Target, the phosphocarrier protein HPr from Oscillospiraceae: MVSQKVTISNPTGLHARPASQFCKFLKKFKSKVFLITDTGKADCASIINLLSMAIKQGTTVELQVSGEDEKTALPEIVEFLKSLKE

Starting binder, a 93-residue minibinder: DLDDIIEVLREIKEEGKNQSGVPESTVRIIARSIMDEFKEIVKKAGGNEENIDKIFDEAFEELVEIVKELLNGTGDIEKAKDFLTALLDAAIQ

Co-folded model of the target and the binder:
């Protein structure tokens, strides 16, 4: 398992559309991906789970990646989160 | 874009088939997320801000029920699309 903290900086956070894009992006990886906040932990394979976290702009999450491709997946996932627009 | 919101609703319905007992608080969080994004779409399409906020505050509870039905497996995507289309039309006028 590898992990890194990432601050969600896009104006709308991980709401409806960005959350859907993130879930779809993650399907290319073989690793399980979790986001952890002060209020909970989301399995990012579940759009319902992810949306229930209500992750807003400015939230620092702990990104946990665990699996066969975890070391190559982590930096790609970090880059995806940092590249979110509105 | 309305199509992007409908796609999110479709994804929620598909996942909801395999779940039961989604808490009311979770339903409302999801509905708020969808409504907030939809409001921004309408504002960019030329809706009047004062009119948008009033209409959407009145419509929020209906959206909560639609999301609840989708998550329970009883919902209809076409009903949700019709609702959001009508809401968009009302907000732009």
């Amino acid at each position: 398992m590898v992990s890194q903290k990432v601050t969600i900086s896009n104006p709308t956070g991980l709401h409806a559309r960005p959350a859907s894009q993130f879930c779809k992006f993650l399907k290319k990886f073989k690793s399980k991906v979790f986001l952890i906040t002060d209020t909970g932990k989301a399995d990012c394979a579940s759009i319902i789970n992810l949306l229930s976290m209500a992750i807003k702009q400015g939230t620092t999450v702990e990104l946990q990646v665990s699996g066969e491709d975890e070391k190559t997946a982590l930096p790609e996932i970090v880059e995806f989160l940092k590249s979110l627009k509105e | 874009d309305l199509d992007d919101i409908i796609e999110v609703l479709r994804e929620i319905k598909e996942e909801g088939k395999n779940q039961s007992g989604v808490p009311e608080s979770t339903v409302r969080i999801i509905a708020r997320s969808i409504m907030d994004e939809f409001k921004e779409i309408v504002k960019k399409a030329g809706g009047n801000e004062e009119n948008i906020d009033k209409i959407f505050d009145e419509a929020f509870e209906e959206l909560v029920e639609i999301v609840k039905e989708l998550l329970n497996g009883t919902g209809d995507i076409e009903k949700a699309k019709d609702f959001l289309t009508a809401l968009l039309d009302a907000a732009i006028q």

The site spans two helical stretches of HPr, one bearing A16, R17, S20 and K24 and the other I47, I48, L51 and S52, with loop residues T12, H15, S46 and E86 alongside. The binder meets it mainly through helices 1 and 2. All structures and binding effects here come from computation, not experiment. Each design mutates the parent sequence, meaning the best binder so far. Mutations are always in the binder, and target residues are labelled HPr.

Design 1 is V8M/E11D/S33W/E37L. V8, S33 and E37 surround HPr A16, E37 also forms a salt bridge with HPr R17, and E11 contacts HPr S20, K24 and I47. The combination is predicted to be strongly deleterious. No reliable complex emerges, possibly because tryptophan crowds a spot that held a small serine.

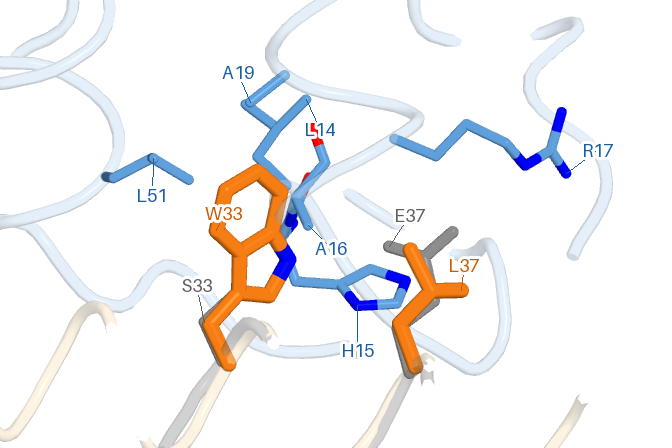
S33W/E37L overlaid on the parent's pose near HPr H15, A16, R17 and L51, with old side chains gray, new ones orange and target residues blue. The close-ups each come from a single predicted structure, whose polar contacts are dashed; only those that persist from model to model count as bonds in the text.

Design 2, Q19Y/K44R/L71F, alters two residues by HPr I48, which Q19 grazes and L71 packs against, and K44, which pairs with HPr E86. It is predicted to be neutral. Y19 hydrogen-bonds to HPr S46 and N49, and both rings rest on HPr I48. Losing the salt bridge at 44 and the contact between E11 and HPr I47 may offset these gains.

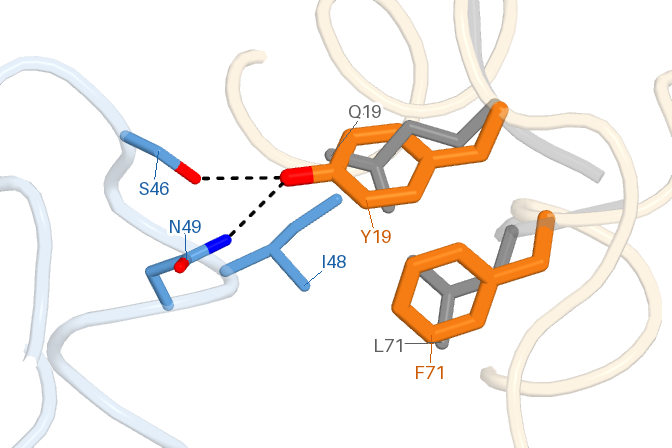
Q19Y/L71F beside HPr S46, I48 and N49.

In design 3, E15G/E37N/K44Q, three charged residues are replaced. E15 hydrogen-bonds to HPr S46 and the backbone of HPr I47 and I48, while E37 and K44 pair with HPr R17 and E86. The result is a poorer predicted binder. Both salt bridges vanish, although N37 keeps a backbone hydrogen bond to HPr R17. Glycine cannot reproduce the bonds of E15, a likely part of the cost.

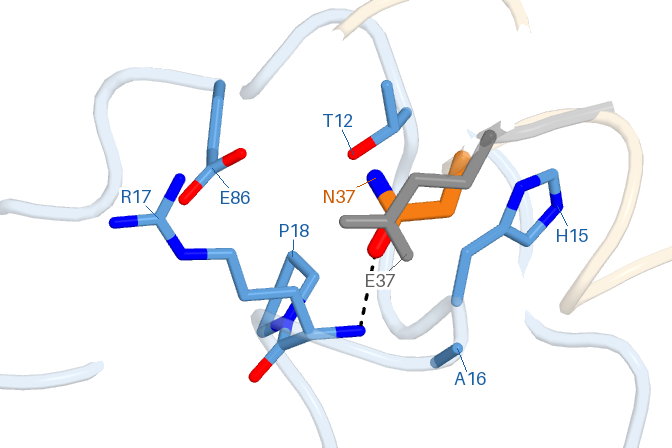
E37N with HPr H15, A16, R17 and E86.

Design 4 carries I30R/E37Y, where I30 packs against HPr L51 and E37 lies along HPr H15, A16 and R17. The pair is predicted to be very harmful, and the binder cannot be placed with confidence. A charge against leucine and a bulky ring at 37 are both plausible causes.

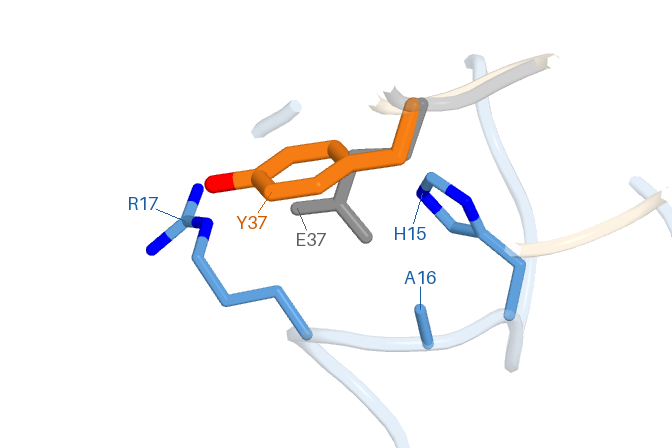
E37Y overlaid on the parent's pose at HPr H15, A16 and R17.

Design 5, E7D/I12Q/E15S/E37Q, changes the salt-bridge partners of HPr K24 (E7) and R17 (E37), a contact with HPr L51 (I12) and the hydrogen-bonding E15. It is a far poorer predicted binder, with no dependable pose. Weakening polar and hydrophobic contacts together probably leaves too little to hold the interface.

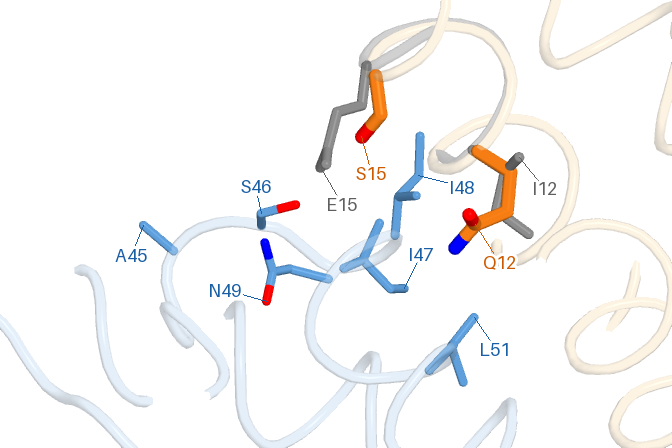
E15S/I12Q overlaid on the parent's pose near HPr S46, I47, I48 and L51.

Design 6 is D4L/E15K/S33N/E37I. D4 and E37 touch HPr R17, S33 bonds to the backbone of HPr A16, and E15 to that of HPr I47 and I48. These mutations are predicted to be highly deleterious, and the docking becomes uncertain. Lysine is one suspect, since backbone NH groups at the start of a helix favor negative charge.

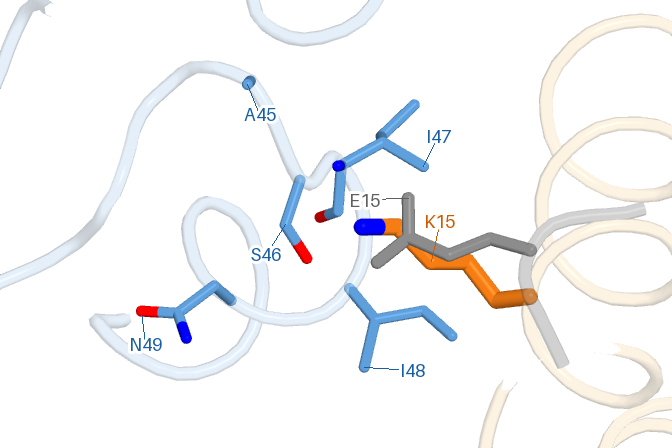
E15K overlaid on the parent's pose at HPr S46, I47 and I48.

Design 7, E15N/Q19L, replaces that same glutamate and the glutamine that brushes HPr S46 and I48. A much poorer predicted binder results, without a credible pose. Asparagine can accept hydrogen bonds, so the missing charge may matter, though L19 could share the blame.

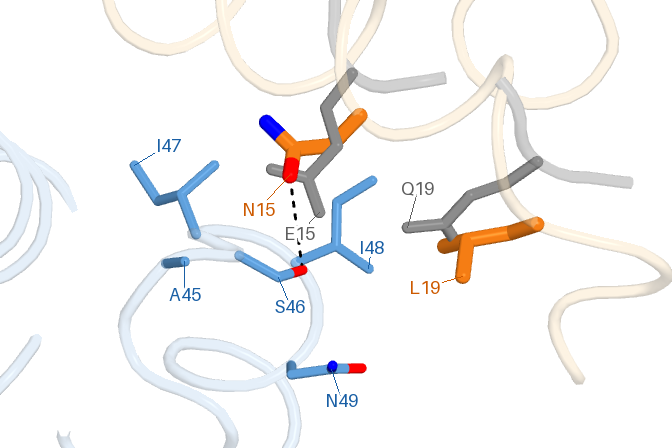
E15N/Q19L near HPr S46, I47 and I48.

Design 8, E15D/E40R, shortens the acid facing HPr S46, I47 and I48 and reverses the charge of E40, which has no lasting target contact. The pair is predicted to be strongly beneficial and becomes the parent sequence. D15 keeps the hydrogen bonds and adds packing against HPr I47, R40 reaches HPr T12, and Q19 now bonds to HPr S46. Aspartate plausibly caps the HPr helix with less flexibility than glutamate, but its contribution is not separated from that of R40.

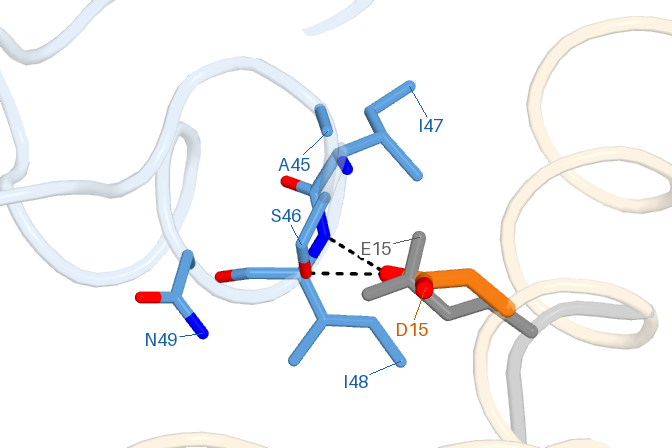
E15D with HPr S46, I47 and I48.

Design 9 is D15Y/I29N/E37T. Besides the capping aspartate, it changes I29, which packed on HPr S52 in the starting binder, and E37, now bonded to HPr H15 and close to the like-charged HPr E86. It is predicted to be very harmful. No trustworthy complex forms, consistent with tyrosine being unable to stand in for a compact carboxylate.

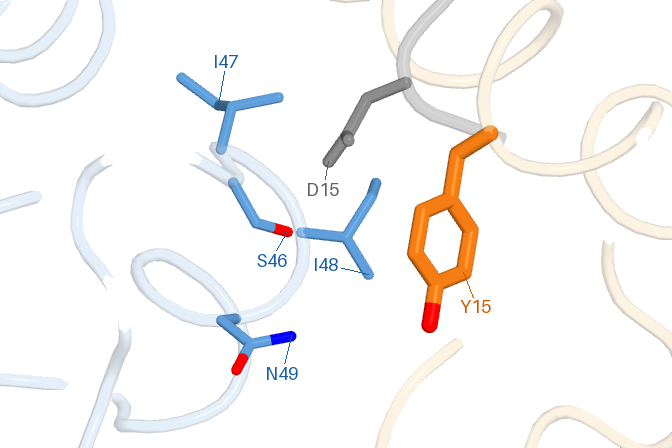
D15Y beside HPr S46, I47 and I48.

Design 10, V8W/S33F, puts aromatic rings in place of two small residues that contact HPr A16. This is a far poorer predicted binder. W8 reaches HPr A16, I47 and L51, and F33 packs on HPr H15 and L51. However, binder E7, E11 and I12 lose their contacts with HPr K24, I47 and L51, respectively. The rings appear to displace helix 1, at a cost the new packing does not repay.

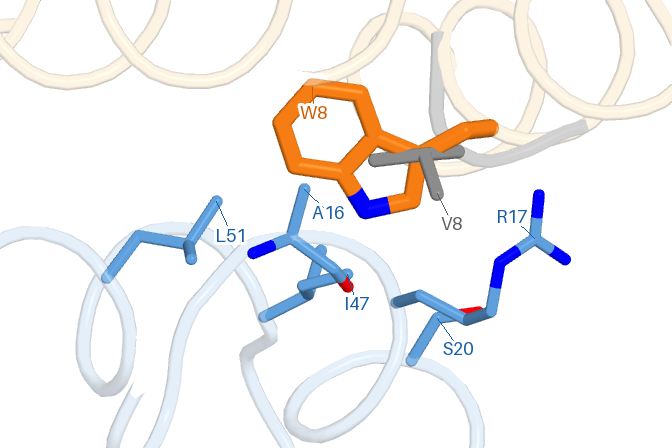
V8W among HPr A16, S20, I47 and L51.

In design 11, Q19R/I34Y/R40L/L71F, the original residues contact HPr S46, A16 (only lightly), T12 and I48, in that order. The set is predicted to be severely deleterious and yields no reliable pose. F71 was tolerated in design 2, so suspicion falls more on the other three mutations.

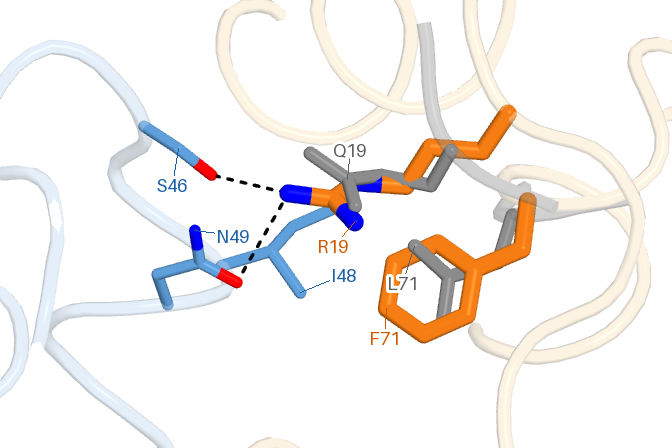
Q19R/L71F near HPr S46, I48 and N49.

Design 12, E7Q/D15Q/L71G, removes the acids facing HPr K24 and S46 and the leucine against HPr I48. It is predicted to be very harmful. Q15 still bonds to HPr S46 and the adjacent backbone, but Q7 only packs on HPr K24, G71 loses contact, and binder I12 shifts from HPr L51 to I48. Hydrogen bonds may not suffice without the charges, and glycine may also weaken helix 3.

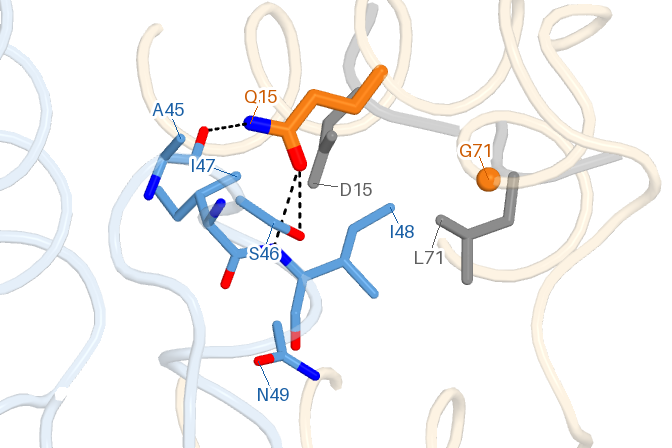
D15Q/L71G with HPr S46, I47 and I48.

Design 13 is E7L/E11Q/I30E/S33T. Both glutamates pair with HPr K24, I30 packs on HPr I48 and L51, and S33 bonds to HPr A16. The outcome is a much poorer predicted binder whose placement is unresolved. Likely reasons are that HPr K24 loses both acidic partners and that E30 brings charge to a hydrophobic patch.

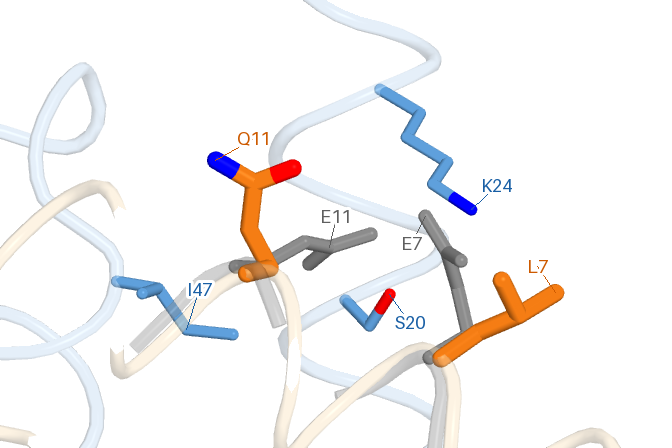
E11Q/E7L overlaid on the parent's pose at HPr S20, K24 and I47.

Design 14, E11M/S33Q/E37L, replaces the residues bonded to HPr S20 and K24 (E11), A16 (S33) and H15 (E37). It is predicted to be helpful and is carried forward. M11 packs on HPr S20, K24 and I47, while E7 retains its salt bridge. Q33 bridges the backbones of HPr A16 and L51, and L37 covers HPr A16 and R17, removing an acid near HPr E86. Closer packing and less repulsion may explain the gain. L37 also appeared in design 1, so that loss probably reflects its accompanying mutations.

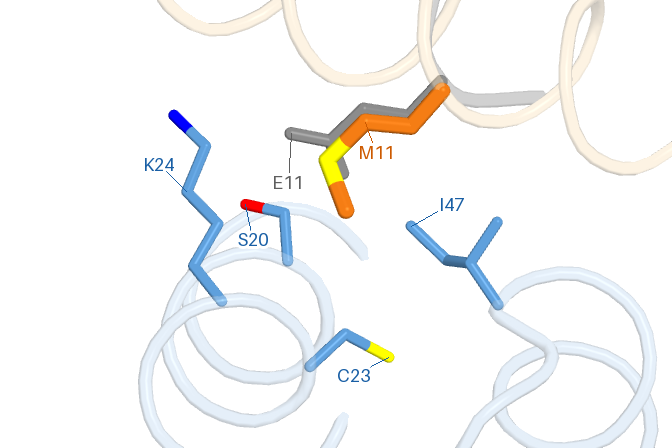
E11M with HPr S20, C23, K24 and I47.

Design 15, V8Y/Q33L, changes the valine against HPr A16 and the bridging glutamine. The pair is predicted to be strongly deleterious, leaving no convincing pose. Leucine cannot make the hydrogen bonds of Q33, and a ring at 8 may again be too large.

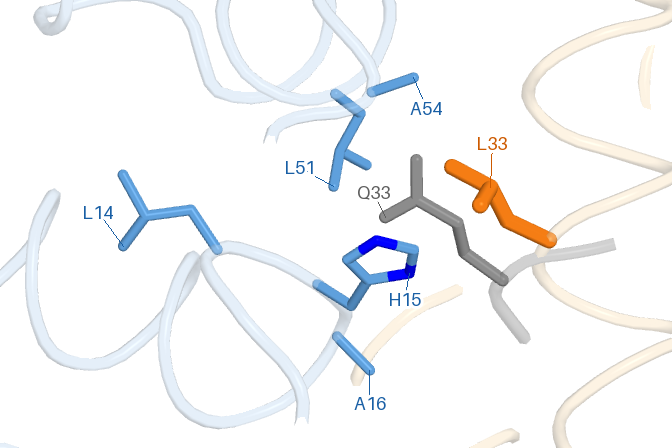
Q33L near HPr H15, A16 and L51.

Design 16 is G16A/Q19F/V27T/E49Y. Binder G16 grazes HPr I48, Q19 bonds to HPr S46, and V27 and E49 make no lasting target contact. This better predicted binder becomes the parent sequence. F19 and I12 now pack on HPr I48, which the new alanine barely reaches, while T27 and Y49 stay off the interface. Fuller burial of that isoleucine is a likely benefit, and alanine may steady helix 1.

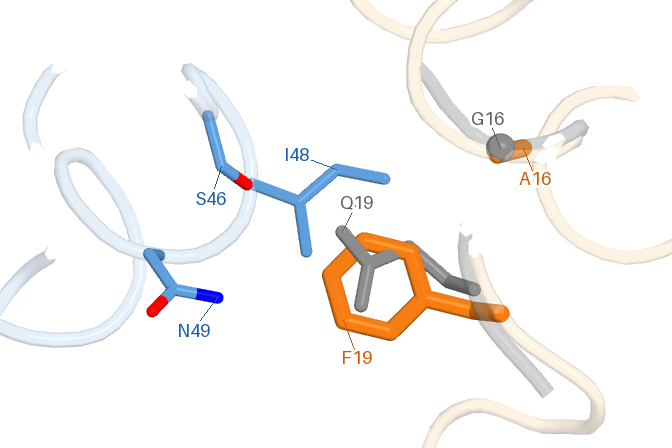
Q19F/G16A beside HPr S46, I48 and N49.

Design 17, D1W/D4W/I12Y/R40Y, makes four positions aromatic. D1 has no steady contact, D4 and R40 now pair with HPr R17 and E86, and I12 packs on HPr I48 and L51. It is predicted to be very harmful, with no well-defined complex. Two lost salt bridges and crowding at 12 could each contribute.

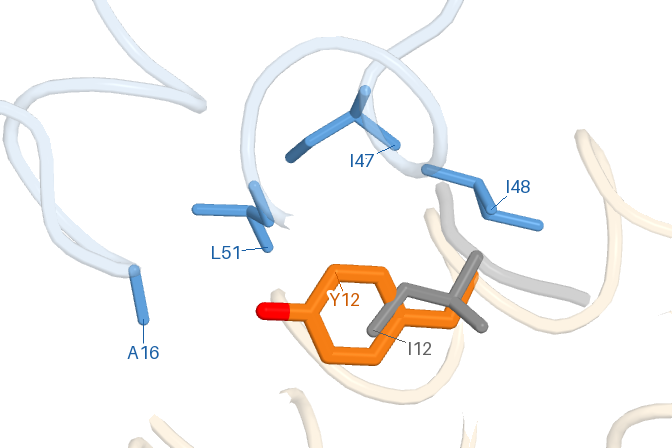
I12Y among HPr A16, I47, I48 and L51.

Design 18, G21S/I66V, changes a loop residue and a helix 3 residue, neither in steady contact with HPr. It is predicted to be harmless but offers no gain, and is not retained. The new side chains also stay clear of the target, which probably explains the lack of effect.

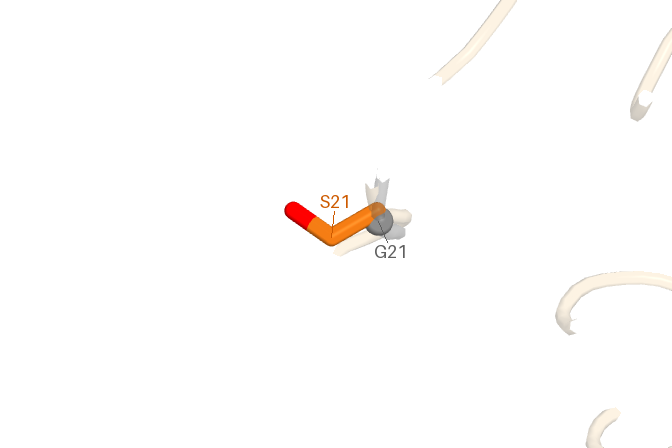
G21S, with no target residue close enough to be drawn.

The best binder overall is design 16, which incorporates the mutations of designs 8 and 14. It is a far better predicted binder than the starting sequence, and its interface is modelled with confidence.

Final binder: DLDDIIEVLRMIKEDAKNFSGVPESTTRIIARQIMDLFKRIVKKAGGNYENIDKIFDEAFEELVEIVKELLNGTGDIEKAKDFLTALLDAAIQ

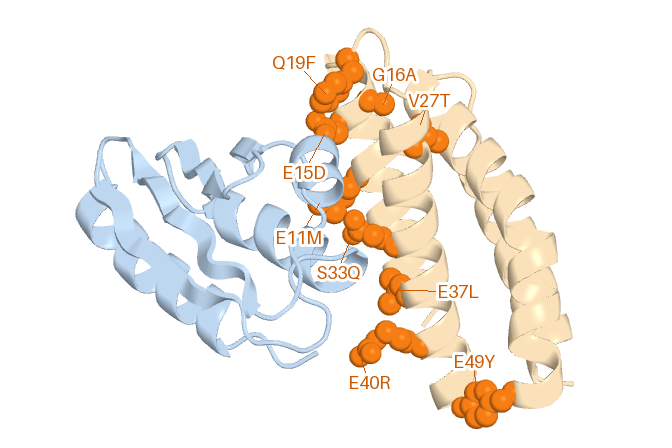
The final complex, with HPr pale blue, the binder pale orange and side chains that differ from the start as orange spheres.

The predictions favor a small acid at binder position 15, aspartate in the best design, bonded to HPr S46 and the backbone of HPr I47 and I48. Around it they favor hydrophobic cover for HPr I47, I48 and L51, supplied by M11, I12, F19, I30 and L71. Near HPr A16, the preferred side chains are modest in size: valine at 8, leucine at 37 and, at 33, a glutamine that bonds to the target backbone. At the rim, D4, E7 and R40 complement HPr R17, K24 and E86.

The predictions disfavor designs with a neutral or positive residue at 15, aromatic rings at 8, 12, 33 or 37, a charge at 30, or no acid facing HPr K24. Because every design changes several residues at once, these preferences are inferred from combinations.